Client: A strand of my target, a DUF1353 domain-containing protein, carries a tyrosine that meets two light-chain loops of an antibody Fv. What does this site want from a binder?

Target: MSRQTGSSSNWYIRRGDGYLTTSEIAWEIGAKGSGLFLYVPPGFAFDVSIPRWAGWIFDRHDPRYLKAAALHDYALHRLGWGRVSAAAPFSEALRAAGVSRIRRLAMVLAVTIHKWR

Starting Fv: VH: EVQLVESGGGLVQPGGSLRLSCAASGFTLSRSGMNWVRQAPGKGLEWVSWILNNGDIKYYADSVKGRFTISRDNAKNSLSLQMNSLRDEDTAVYYCARMGFSFGGEIEVVWGQGTTVTVSS VL: DIQMTQSPSSVSASVGDRVTITCRASQGINDDLAWYQQKPGKAPKFLIYADNSLQSGVPSRFSGSGSGTDFTLTISSLQPEDFATYYCLQNYEMPFTFGGGTKVEIK

The two are predicted to dock like this:
Amino acid sequence: MSRQTGSSSNWYIRRGDGYLTTSEIAWEIGAKGSGLFLYVPPGFAFDVSIPRWAGWIFDRHDPRYLKAAALHDYALHRLGWGRVSAAAPFSEALRAAGVSRIRRLAMVLAVTIHKWR
Amino acid sequence: EVQLVESGGGLVQPGGSLRLSCAASGFTLSRSGMNWVRQAPGKGLEWVSWILNNGDIKYYADSVKGRFTISRDNAKNSLSLQMNSLRDEDTAVYYCARMGFSFGGEIEVVWGQGTTVTVSS
Amino acid sequence: DIQMTQSPSSVSASVGDRVTITCRASQGINDDLAWYQQKPGKAPKFLIYADNSLQSGVPSRFSGSGSGTDFTLTISSLQPEDFATYYCLQNYEMPFTFGGGTKVEIK
């Protein structure tokens, strides 16, 4: 599942309790060859939004969650996608980052049903 | 050919001002954040400043904060560093650099040749 | 600010030797570390990231490893053109910071 081109260490910096994109993310949705791309521009502030009660289970600074969070937050808040639609690239990016199936399921469910931010 | 060329270095007295320029060719500057890095004679590398691709966000090393201003003119494909209230410790070779950038699957780190700033009374 | 402690400060080695240079960050920086090579009178040259992402033309004898706080640059078989000063750079959090450098010299 090819998603973003270039180095994995080249697209963000830490900014306060969150992050700032410093390179464009180009995520091909669904599968390689789909032709459907979600783009996140540089200069987009994001974080990994985890409910306070889940913070002892999920580390919001786990590097495996960062690209998924950026894609989700941009789709949801800037592009106005619905929660289910934004959850698709979120789930795909978590899988590409090696997040376990059980943890992915829990995280996808949380972003689909929980409203905050 | 991808290239960065610095200019504007020279000899200046303490308390003086100098403006460095960096001209980019072979790539579009507006697609990347840009950096200034300096190296004092016989010393290691020191990061000085960074500016986001559209100029909206800027960061500075504590040693230059309040005295230096980074800016970019994307229409002219150029980067600038305005240096005010110069001190002896600002004496260095100044490099402009595109660091930590990739495009089209290729890593494209680019450094200029450097321009020398000497602050001496 | 994140301090980068680079060691050793210098190493004397012969052509063909395996050379290992380390950087330690004062806090976790994921894998957001870059290695640079600099020869006297020249601009720094990017080599490789900690995740082994490299610029075209960098020889395969250079490899990076590590994540979190401890990082290593390895030159598997030192060549004459590899005698230079090497710097690490963290690009995780502003202000970006370089290590103090490691000079690789002819034994």
């Amino acid at each position: 599942m090819s998603r973003q081109t270039g180095s994995s260490s080249n697209w963000y910096i830490r900014r306060g309790d969150g992050y700032l994109t410093t390179s464009e993310i180009a995520w091909e949705i669904g599968a390689k060859g789909s032709g459907l791309f979600l783009y996140v521009p540089p200069g987009f502030a994001f974080d990994v939004s985890i409910p306070r009660w889940a913070g002892w289970i999920f580390d919001r600074h786990d590097p495996r969650y960062l690209k998924a969070a950026a894609l989700h937050d941009y789709a949801l808040h800037r592009l106005g996608w619905g929660r289910v639609s934004a959850a698709a690239p979120f789930s795909e990016a978590l899988r590409a980052a090696g997040v376990s199936r059980i943890r992915r399921l829990a995280m996808v469910l949380a972003v689909t049903i929980h409203k905050w931010r | 050919e991808v290239q960065l060329v610095e200019s504007g270095g020279g000899l200046v007295q303490p308390g003086g001002s100098l403006r460095l320029s960096c001209a980019a060719s072979g790539f579009t500057l507006s697609r990347s954040g840009m950096n200034w890095v300096r190296q004092a004679p016989g010393k290691g590398l020191e990061w000085v400043s960074w500016i986001l691709n559209n100029g909206d966000i800027k960061y500075y090393a504590d040693s230059v904060k309040g005295r230096f201003t980074i800016s970019r003119d994307n229409a002219k494909n150029s980067l600038s560093l305005q240096m005010n209230s110069l001190r002896d410790e600002d004496t260095a070779v100044y490099y402009c650099a595109r660091m930590g950038f990739s495009f089209g699957g290729e890593i494209e780190v680019v450094w200029g040749q450097g321009t020398t700033v000497t602050v001496s009374s | 600010d994140i301090q980068m402690t680079q060691s050793p400060s210098s190493v004397s080695a012969s052509v063909g030797d395996r050379v290992t240079i380390t950087c330690r960050a004062s806090q976790g920086i994921n894998d957001d570390l870059a290695w640079y090579q600099q020869k006297p009178g020249k601009a720094p040259k990017f080599l490789i990231y900690a995740d082994n992402s490299l610029q075209s033309g960098v020889p395969s004898r250079f490899s990076g490893s590590g994540s979190g706080t401890d990082f290593t640059l390895t030159i598997s078989s030192l060549q004459p053109e590899d005698f230079a000063t090497y710097y690490c750079l963290q690009n995780y959090e502003m202000p970006f910071t370089f290590g103090g450098g490691t000079k690789v010299e002819i034994k």

Consultant: All structures and outcomes here are computed, with no experimental check. I number each chain sequentially, marking heavy-chain residues H: and light-chain residues L:, while target residues take no prefix.

Your tyrosine, Tyr12, hydrogen-bonds to L:Asn30 and L:Asp32 in CDR-L1. CDR-L3 lies along Tyr12, Ile13 and Arg14, and CDR-H2 covers Leu20, Thr22, Pro42 and Gly43. Each variant is compared with the baseline, the best design so far.

Client: What does H:G104S/L:E93N do? The glycine has no stable partner, and L:Glu93 rests against Arg14.

Consultant: Predicted binding is sharply reduced, and no reliable pose emerges to show new contacts. Removing a negative charge beside Arg14 may hurt, though either substitution could be responsible.

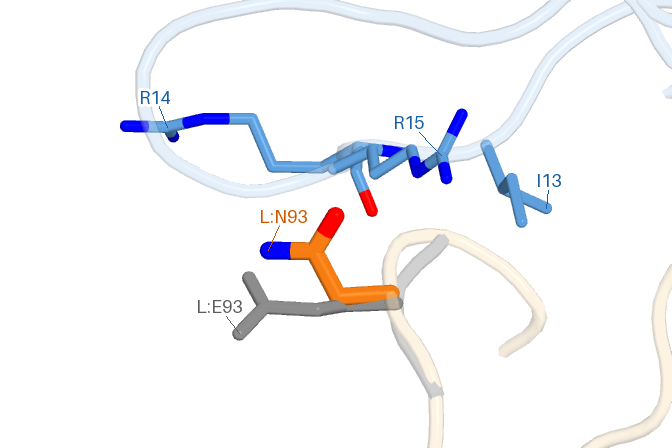
L:E93N overlaid on the baseline pose near Ile13, Arg14 and Arg15, with the old side chain gray, the new one orange and target residues blue. Throughout, dashed lines are the polar contacts of just the one model drawn; the description keeps to bonds found in a majority of the models.

Client: And H:S102I/L:S53N/L:M94V? H:Ser102 grazes Gly6 and Asn10, L:Ser53 grazes Ser7, and L:Met94 sits against Ile13.

Consultant: The calculation disfavors it and leaves its placement uncertain. The shorter valine may not reach Ile13, but its effect isn't isolated.

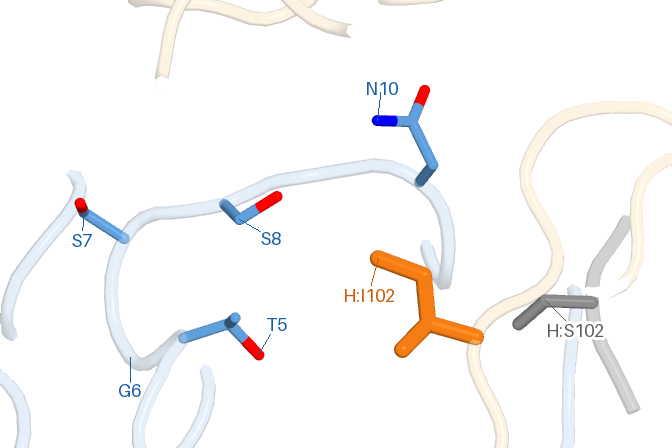
H:S102I beside the target's Gly6, Ser7 and Asn10.

Client: What about L:Y92W? L:Tyr92 lies against Tyr12 and Arg14, with a backbone-to-backbone hydrogen bond and a further hydrogen bond to Arg14.

Consultant: It is predicted to destabilize the complex severely. No dependable structure results, but the larger indole probably fits poorly against those side chains.

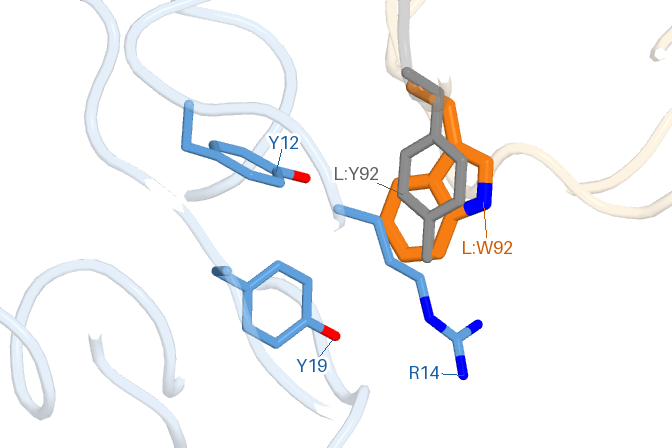
L:Y92W with Tyr12, Arg14 and Tyr19.

Client: How does H:I57M/L:D51E fare? H:Ile57 packs against Leu20, while L:Asp51 skims Ser7 and Ser8.

Consultant: It is strongly disfavored, with no settled pose. Both side chains become longer and more flexible, which might spoil a close fit.

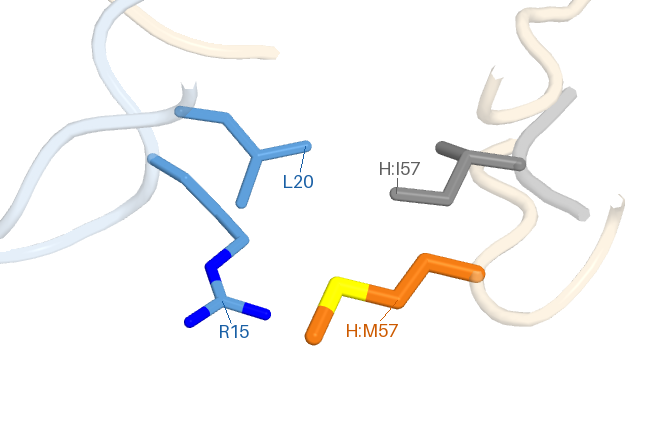
H:I57M near Arg15 and Leu20.

Client: Suppose only that Leu20 contact changes, through H:I57Y?

Consultant: Predicted binding drops steeply. The new contacts are uncertain, though an aromatic ring may be too bulky here.

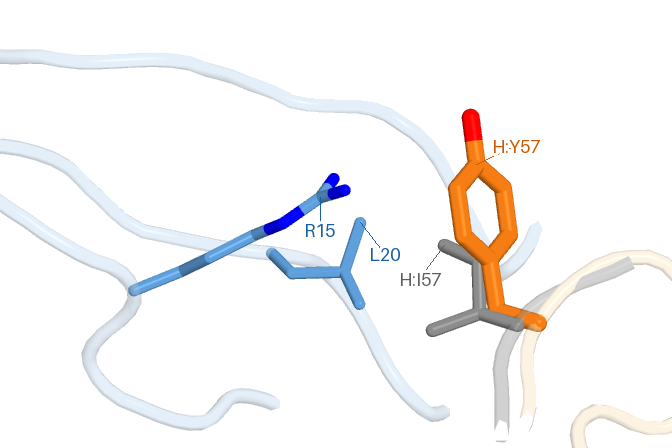
H:I57Y overlaid on the baseline pose beside Arg15 and Leu20.

Client: And something smaller against Leu20, H:I57V?

Consultant: That too is heavily disfavored and cannot be placed reliably. Valine keeps the branching but loses a carbon, suggesting that isoleucine's reach matters as well as its shape.

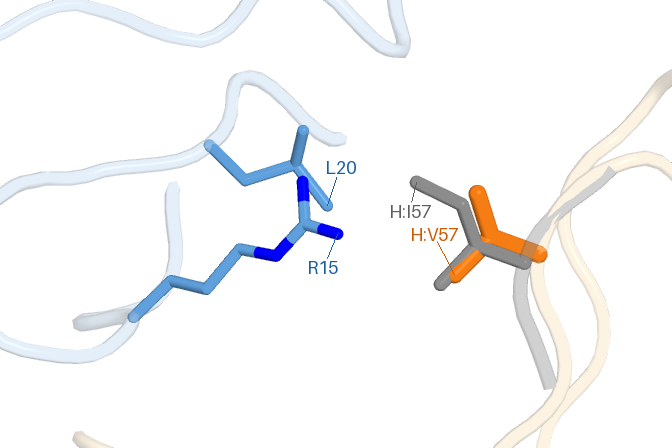
H:I57V superimposed on the baseline pose, with Arg15 and Leu20.

Client: What of H:F103G/L:Y92F? H:Phe103 has no lasting contact, and L:Tyr92 is the ring against Tyr12 and Arg14.

Consultant: Predicted binding is improved, so both substitutions enter the baseline. L:Phe92 keeps the packing and the backbone bond, giving up the other hydrogen bond to Arg14. Elsewhere, H:Leu52 gains contact with Pro42, and L:Asn91 hydrogen-bonds to Asn10. H:Gly103 only brushes Thr5. The hydroxyl seems dispensable, and glycine may let CDR-H3 settle, but neither change earns the credit alone.

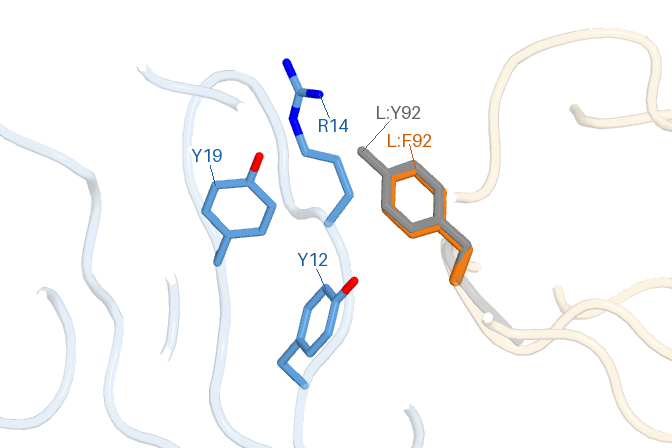
L:Y92F among Tyr12, Arg14 and Tyr19.

Client: From there, what does L:F92S/L:F96P do? Those rings cover Tyr12 and Arg14, and Ile13, respectively.

Consultant: The pair is predicted to destabilize the complex greatly, leaving no trustworthy pose. Losing both rings probably strips packing from the strand, and proline may also distort CDR-L3.

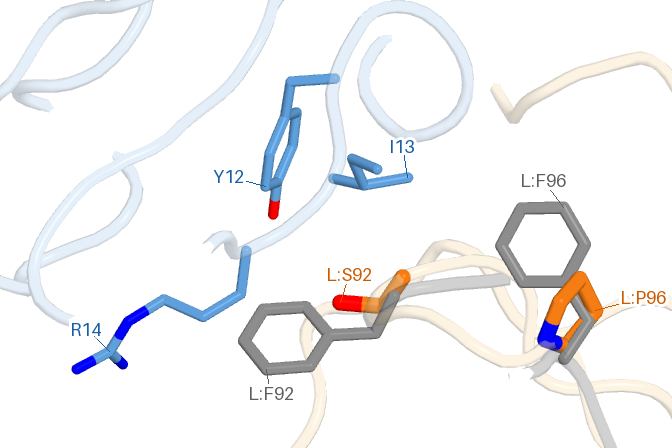
L:F92S/L:F96P overlaid on the baseline pose along Tyr12, Ile13 and Arg14.

Client: And L:S53T? In this baseline the serine has no persistent target contact.

Consultant: Predicted binding is much reduced. Threonine finds no steady partner either, but the pose shifts: L:Asp32 loses its packing against Ser9, and L:Tyr49 against Ser7. The added methyl may act indirectly, by disturbing its neighbors.

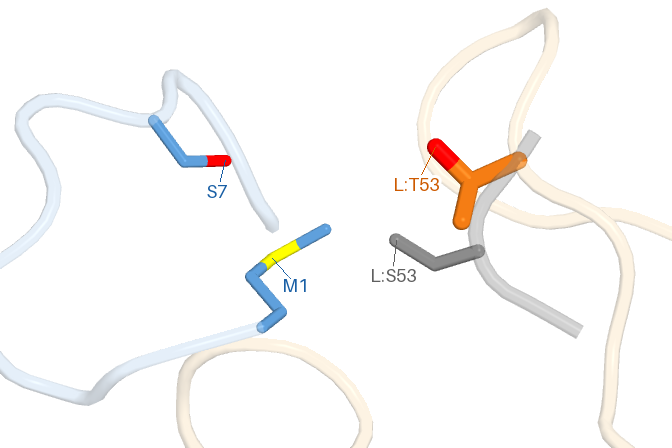
L:S53T with the target's Met1 and Ser7.

Client: What about H:S102G, where the serine now just brushes Thr5 and Glu24?

Consultant: The calculation strongly disfavors it and yields no clear arrangement. Such faint contacts don't explain that. Perhaps another glycine beside H:Gly103 leaves the loop too flexible.

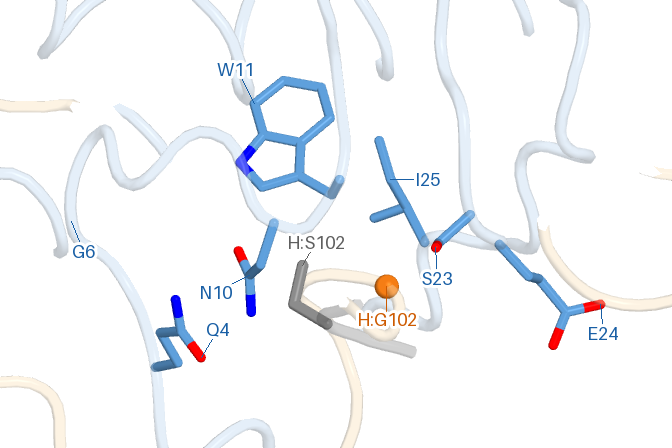
H:S102G amid target residues including Gly6, Asn10 and Glu24.

Client: L:E93D keeps the charge of the glutamate lying against Arg14. How does it do?

Consultant: Predicted binding falls sharply, and the geometry is unresolved. Charge alone appears insufficient, so glutamate's extra methylene may be what lets it pack along the arginine.

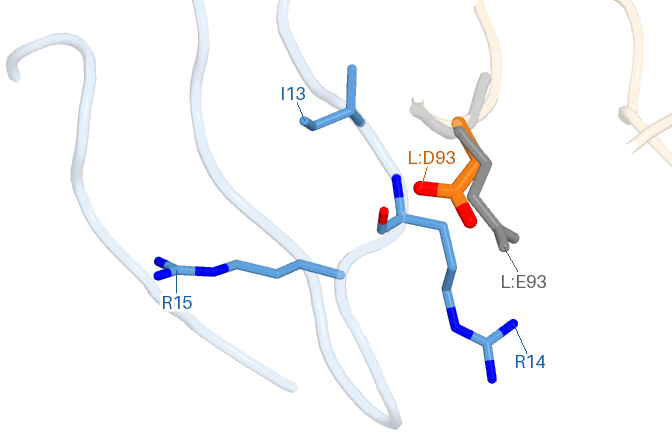
L:E93D overlaid on the baseline pose near Ile13, Arg14 and Arg15.

Client: And H:G103S/L:N30Y? The glycine grazes Thr5, while L:Asn30 hydrogen-bonds to Tyr12 and touches Pro63.

Consultant: This variant is heavily disfavored, without a credible pose. Tyrosine may be too large to reproduce asparagine's bond to Tyr12, although the serine could also constrain CDR-H3.

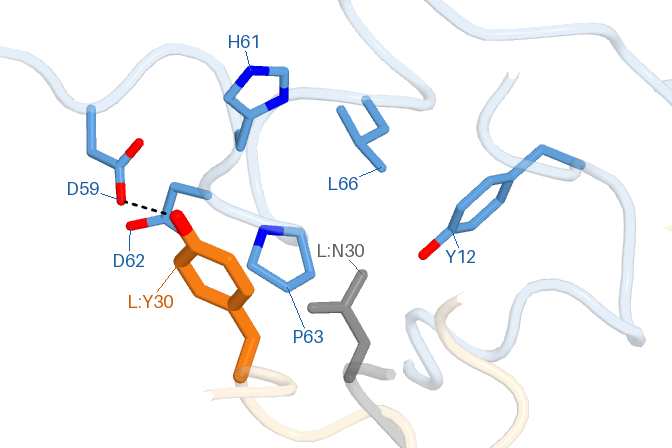
L:N30Y with target residues including Tyr12, Pro63 and Leu66.

Client: What happens with H:L52F? The leucine lies over Pro42 and Gly43.

Consultant: It is predicted to destabilize the complex markedly. I can't assign new contacts, but a rigid ring plausibly lacks room so near the backbone of that target loop.

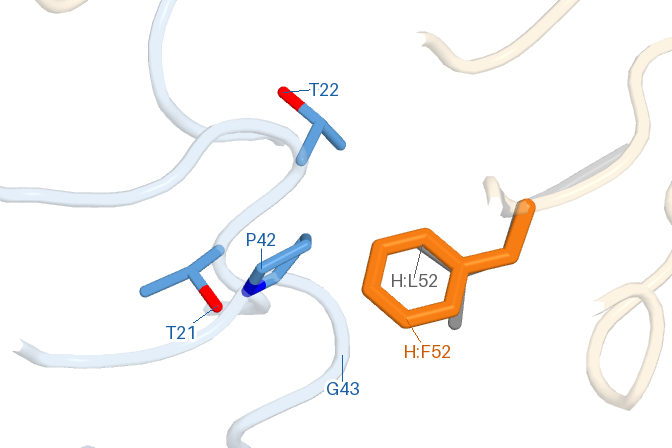
H:L52F superimposed on the baseline pose by Thr21, Thr22, Pro42 and Gly43.

Client: How about H:M99F/H:G104L/L:N91M? H:Met99 has no regular partner, H:Gly104 skims Thr5, and L:Asn91 hydrogen-bonds to Asn10.

Consultant: The calculation favors it, and all three substitutions carry forward. The backbone of H:Phe99 hydrogen-bonds to Asn10, and L:Met91 packs against Asn10 in place of the old bond. H:Leu104 lightly touches Gln4, Ala26 and Phe37. A better fit around Asn10 may explain the gain, but the contributions can't be separated.

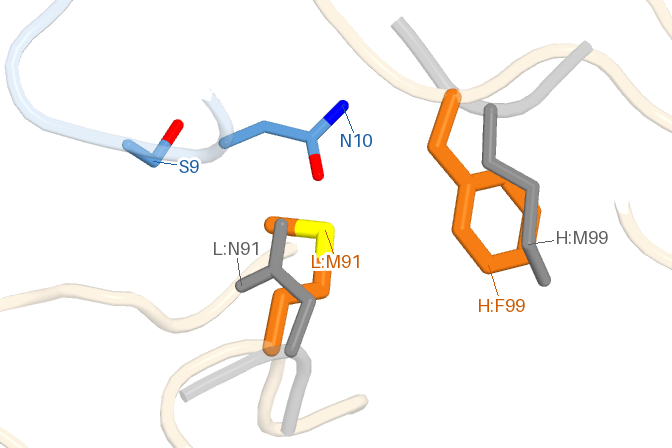
H:M99F/L:N91M beside Ser9 and Asn10.

Client: And L:D32N? The aspartate nestles against Ser9 and Tyr12 and hydrogen-bonds to the latter.

Consultant: It is predicted to stabilize the complex and joins the baseline. Asparagine keeps those contacts and adds a hydrogen bond to the Ser9 backbone, although L:Met91 loses its packing against Asn10. An amide can donate a hydrogen bond where a carboxylate cannot, which is the likely advantage.

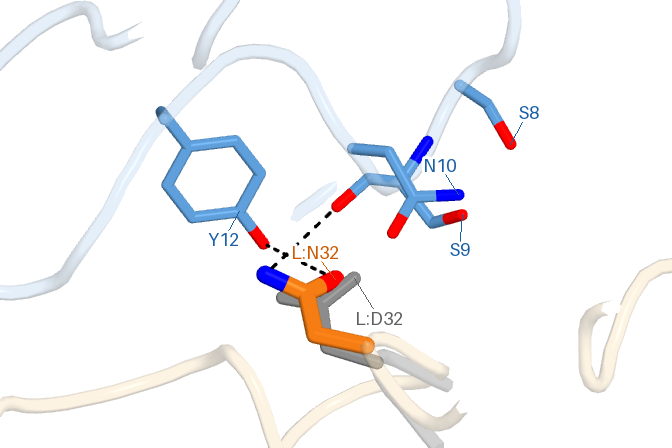
L:D32N with Ser8, Ser9, Asn10 and Tyr12.

Client: Next door, L:Asp31 rests against Ser9. What does L:D31E do?

Consultant: Predicted binding is essentially unchanged, so the baseline keeps aspartate. Glutamate hydrogen-bonds to Ser8 and, through its backbone, to Ser9. L:Asp51 also gains a bond to Ser9, and L:Met91 regains Asn10. The added polar bonds may merely repay the cost of displacing water.

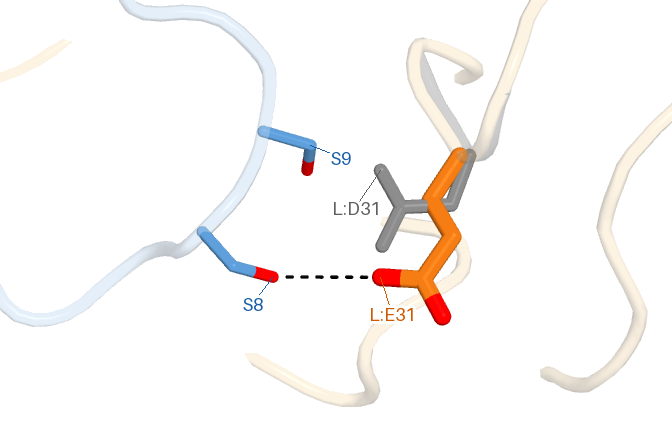
L:D31E next to Ser8 and Ser9.

Client: What about H:N53F/H:I57W/L:N30L? H:Asn53 contacts Pro42, H:Ile57 contacts Leu20, and L:Asn30 bonds to Tyr12 while touching Pro63.

Consultant: Predicted binding is greatly reduced, and the Fv adopts a different pose. H:Phe53 meets Thr22, Pro42 and Gly43, while H:Trp57 leaves Leu20 for Ile13 and Arg15. L:Leu30 lies against Pro63 and Arg64 without bonding to Tyr12. The added hydrophobic bulk apparently fails to replace the original fit, though no single substitution can be blamed.

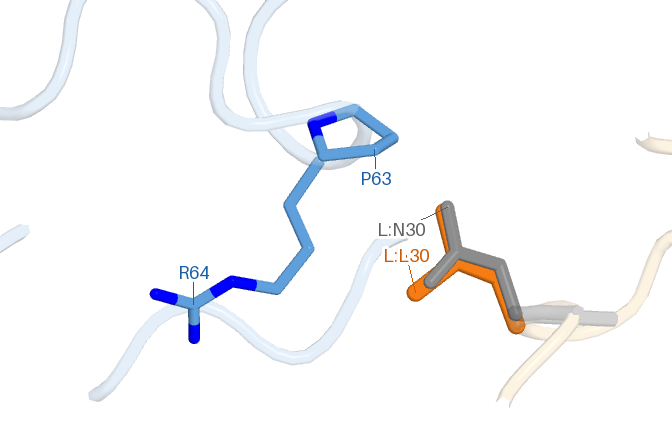
L:N30L near Pro63 and Arg64, with the baseline binder overlaid on the variant's pose.

Client: Which design comes out best overall?

Consultant: The one carrying H:M99F/H:F103G/H:G104L and L:D32N/L:N91M/L:Y92F. Its predicted binding is greatly improved over the start, and its interface is modelled with confidence.

Final Fv: VH: EVQLVESGGGLVQPGGSLRLSCAASGFTLSRSGMNWVRQAPGKGLEWVSWILNNGDIKYYADSVKGRFTISRDNAKNSLSLQMNSLRDEDTAVYYCARFGFSGLGEIEVVWGQGTTVTVSS VL: DIQMTQSPSSVSASVGDRVTITCRASQGINDNLAWYQQKPGKAPKFLIYADNSLQSGVPSRFSGSGSGTDFTLTISSLQPEDFATYYCLQMFEMPFTFGGGTKVEIK

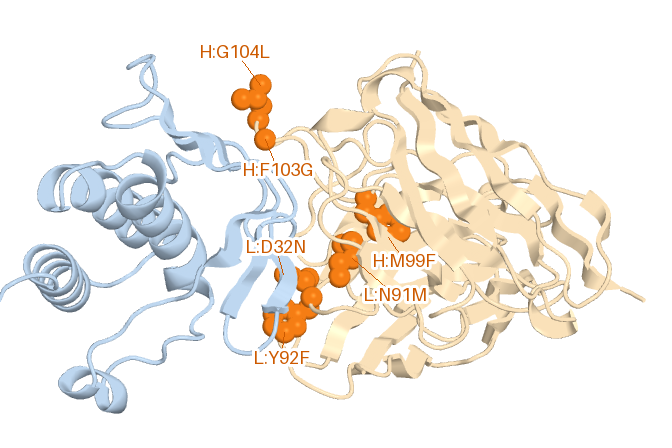
The whole final complex, with the target pale blue, the binder pale orange and side chains that differ from the start as orange spheres.

Client: So what does this target want?

Consultant: Around Tyr12, the predictions favor small hydrogen-bonding amides, L:Asn30 and L:Asn32. Along the strand, they favor L:Phe92 with its backbone bond to Arg14, the long acidic L:Glu93 against that arginine, and hydrophobic L:Met94 and L:Phe96 over Ile13.

In CDR-H2, they prefer medium aliphatic side chains, H:Ile57 at Leu20 and H:Leu52 at Pro42 and Gly43, alongside H:Trp50 at Thr22 and H:Asn53 at Pro42. The loop from Ser7 to Asn10 is met by aromatic H:Phe101 and L:Tyr49 and polar L:Asp31 and L:Asp51.

The calculations argue against aromatic rings at H:52 or H:57, tryptophan at L:92, and shortening H:Ile57 or L:Glu93. They also favor keeping H:Ser102 and L:Ser53, where even small substitutions are costly despite little direct contact with the target.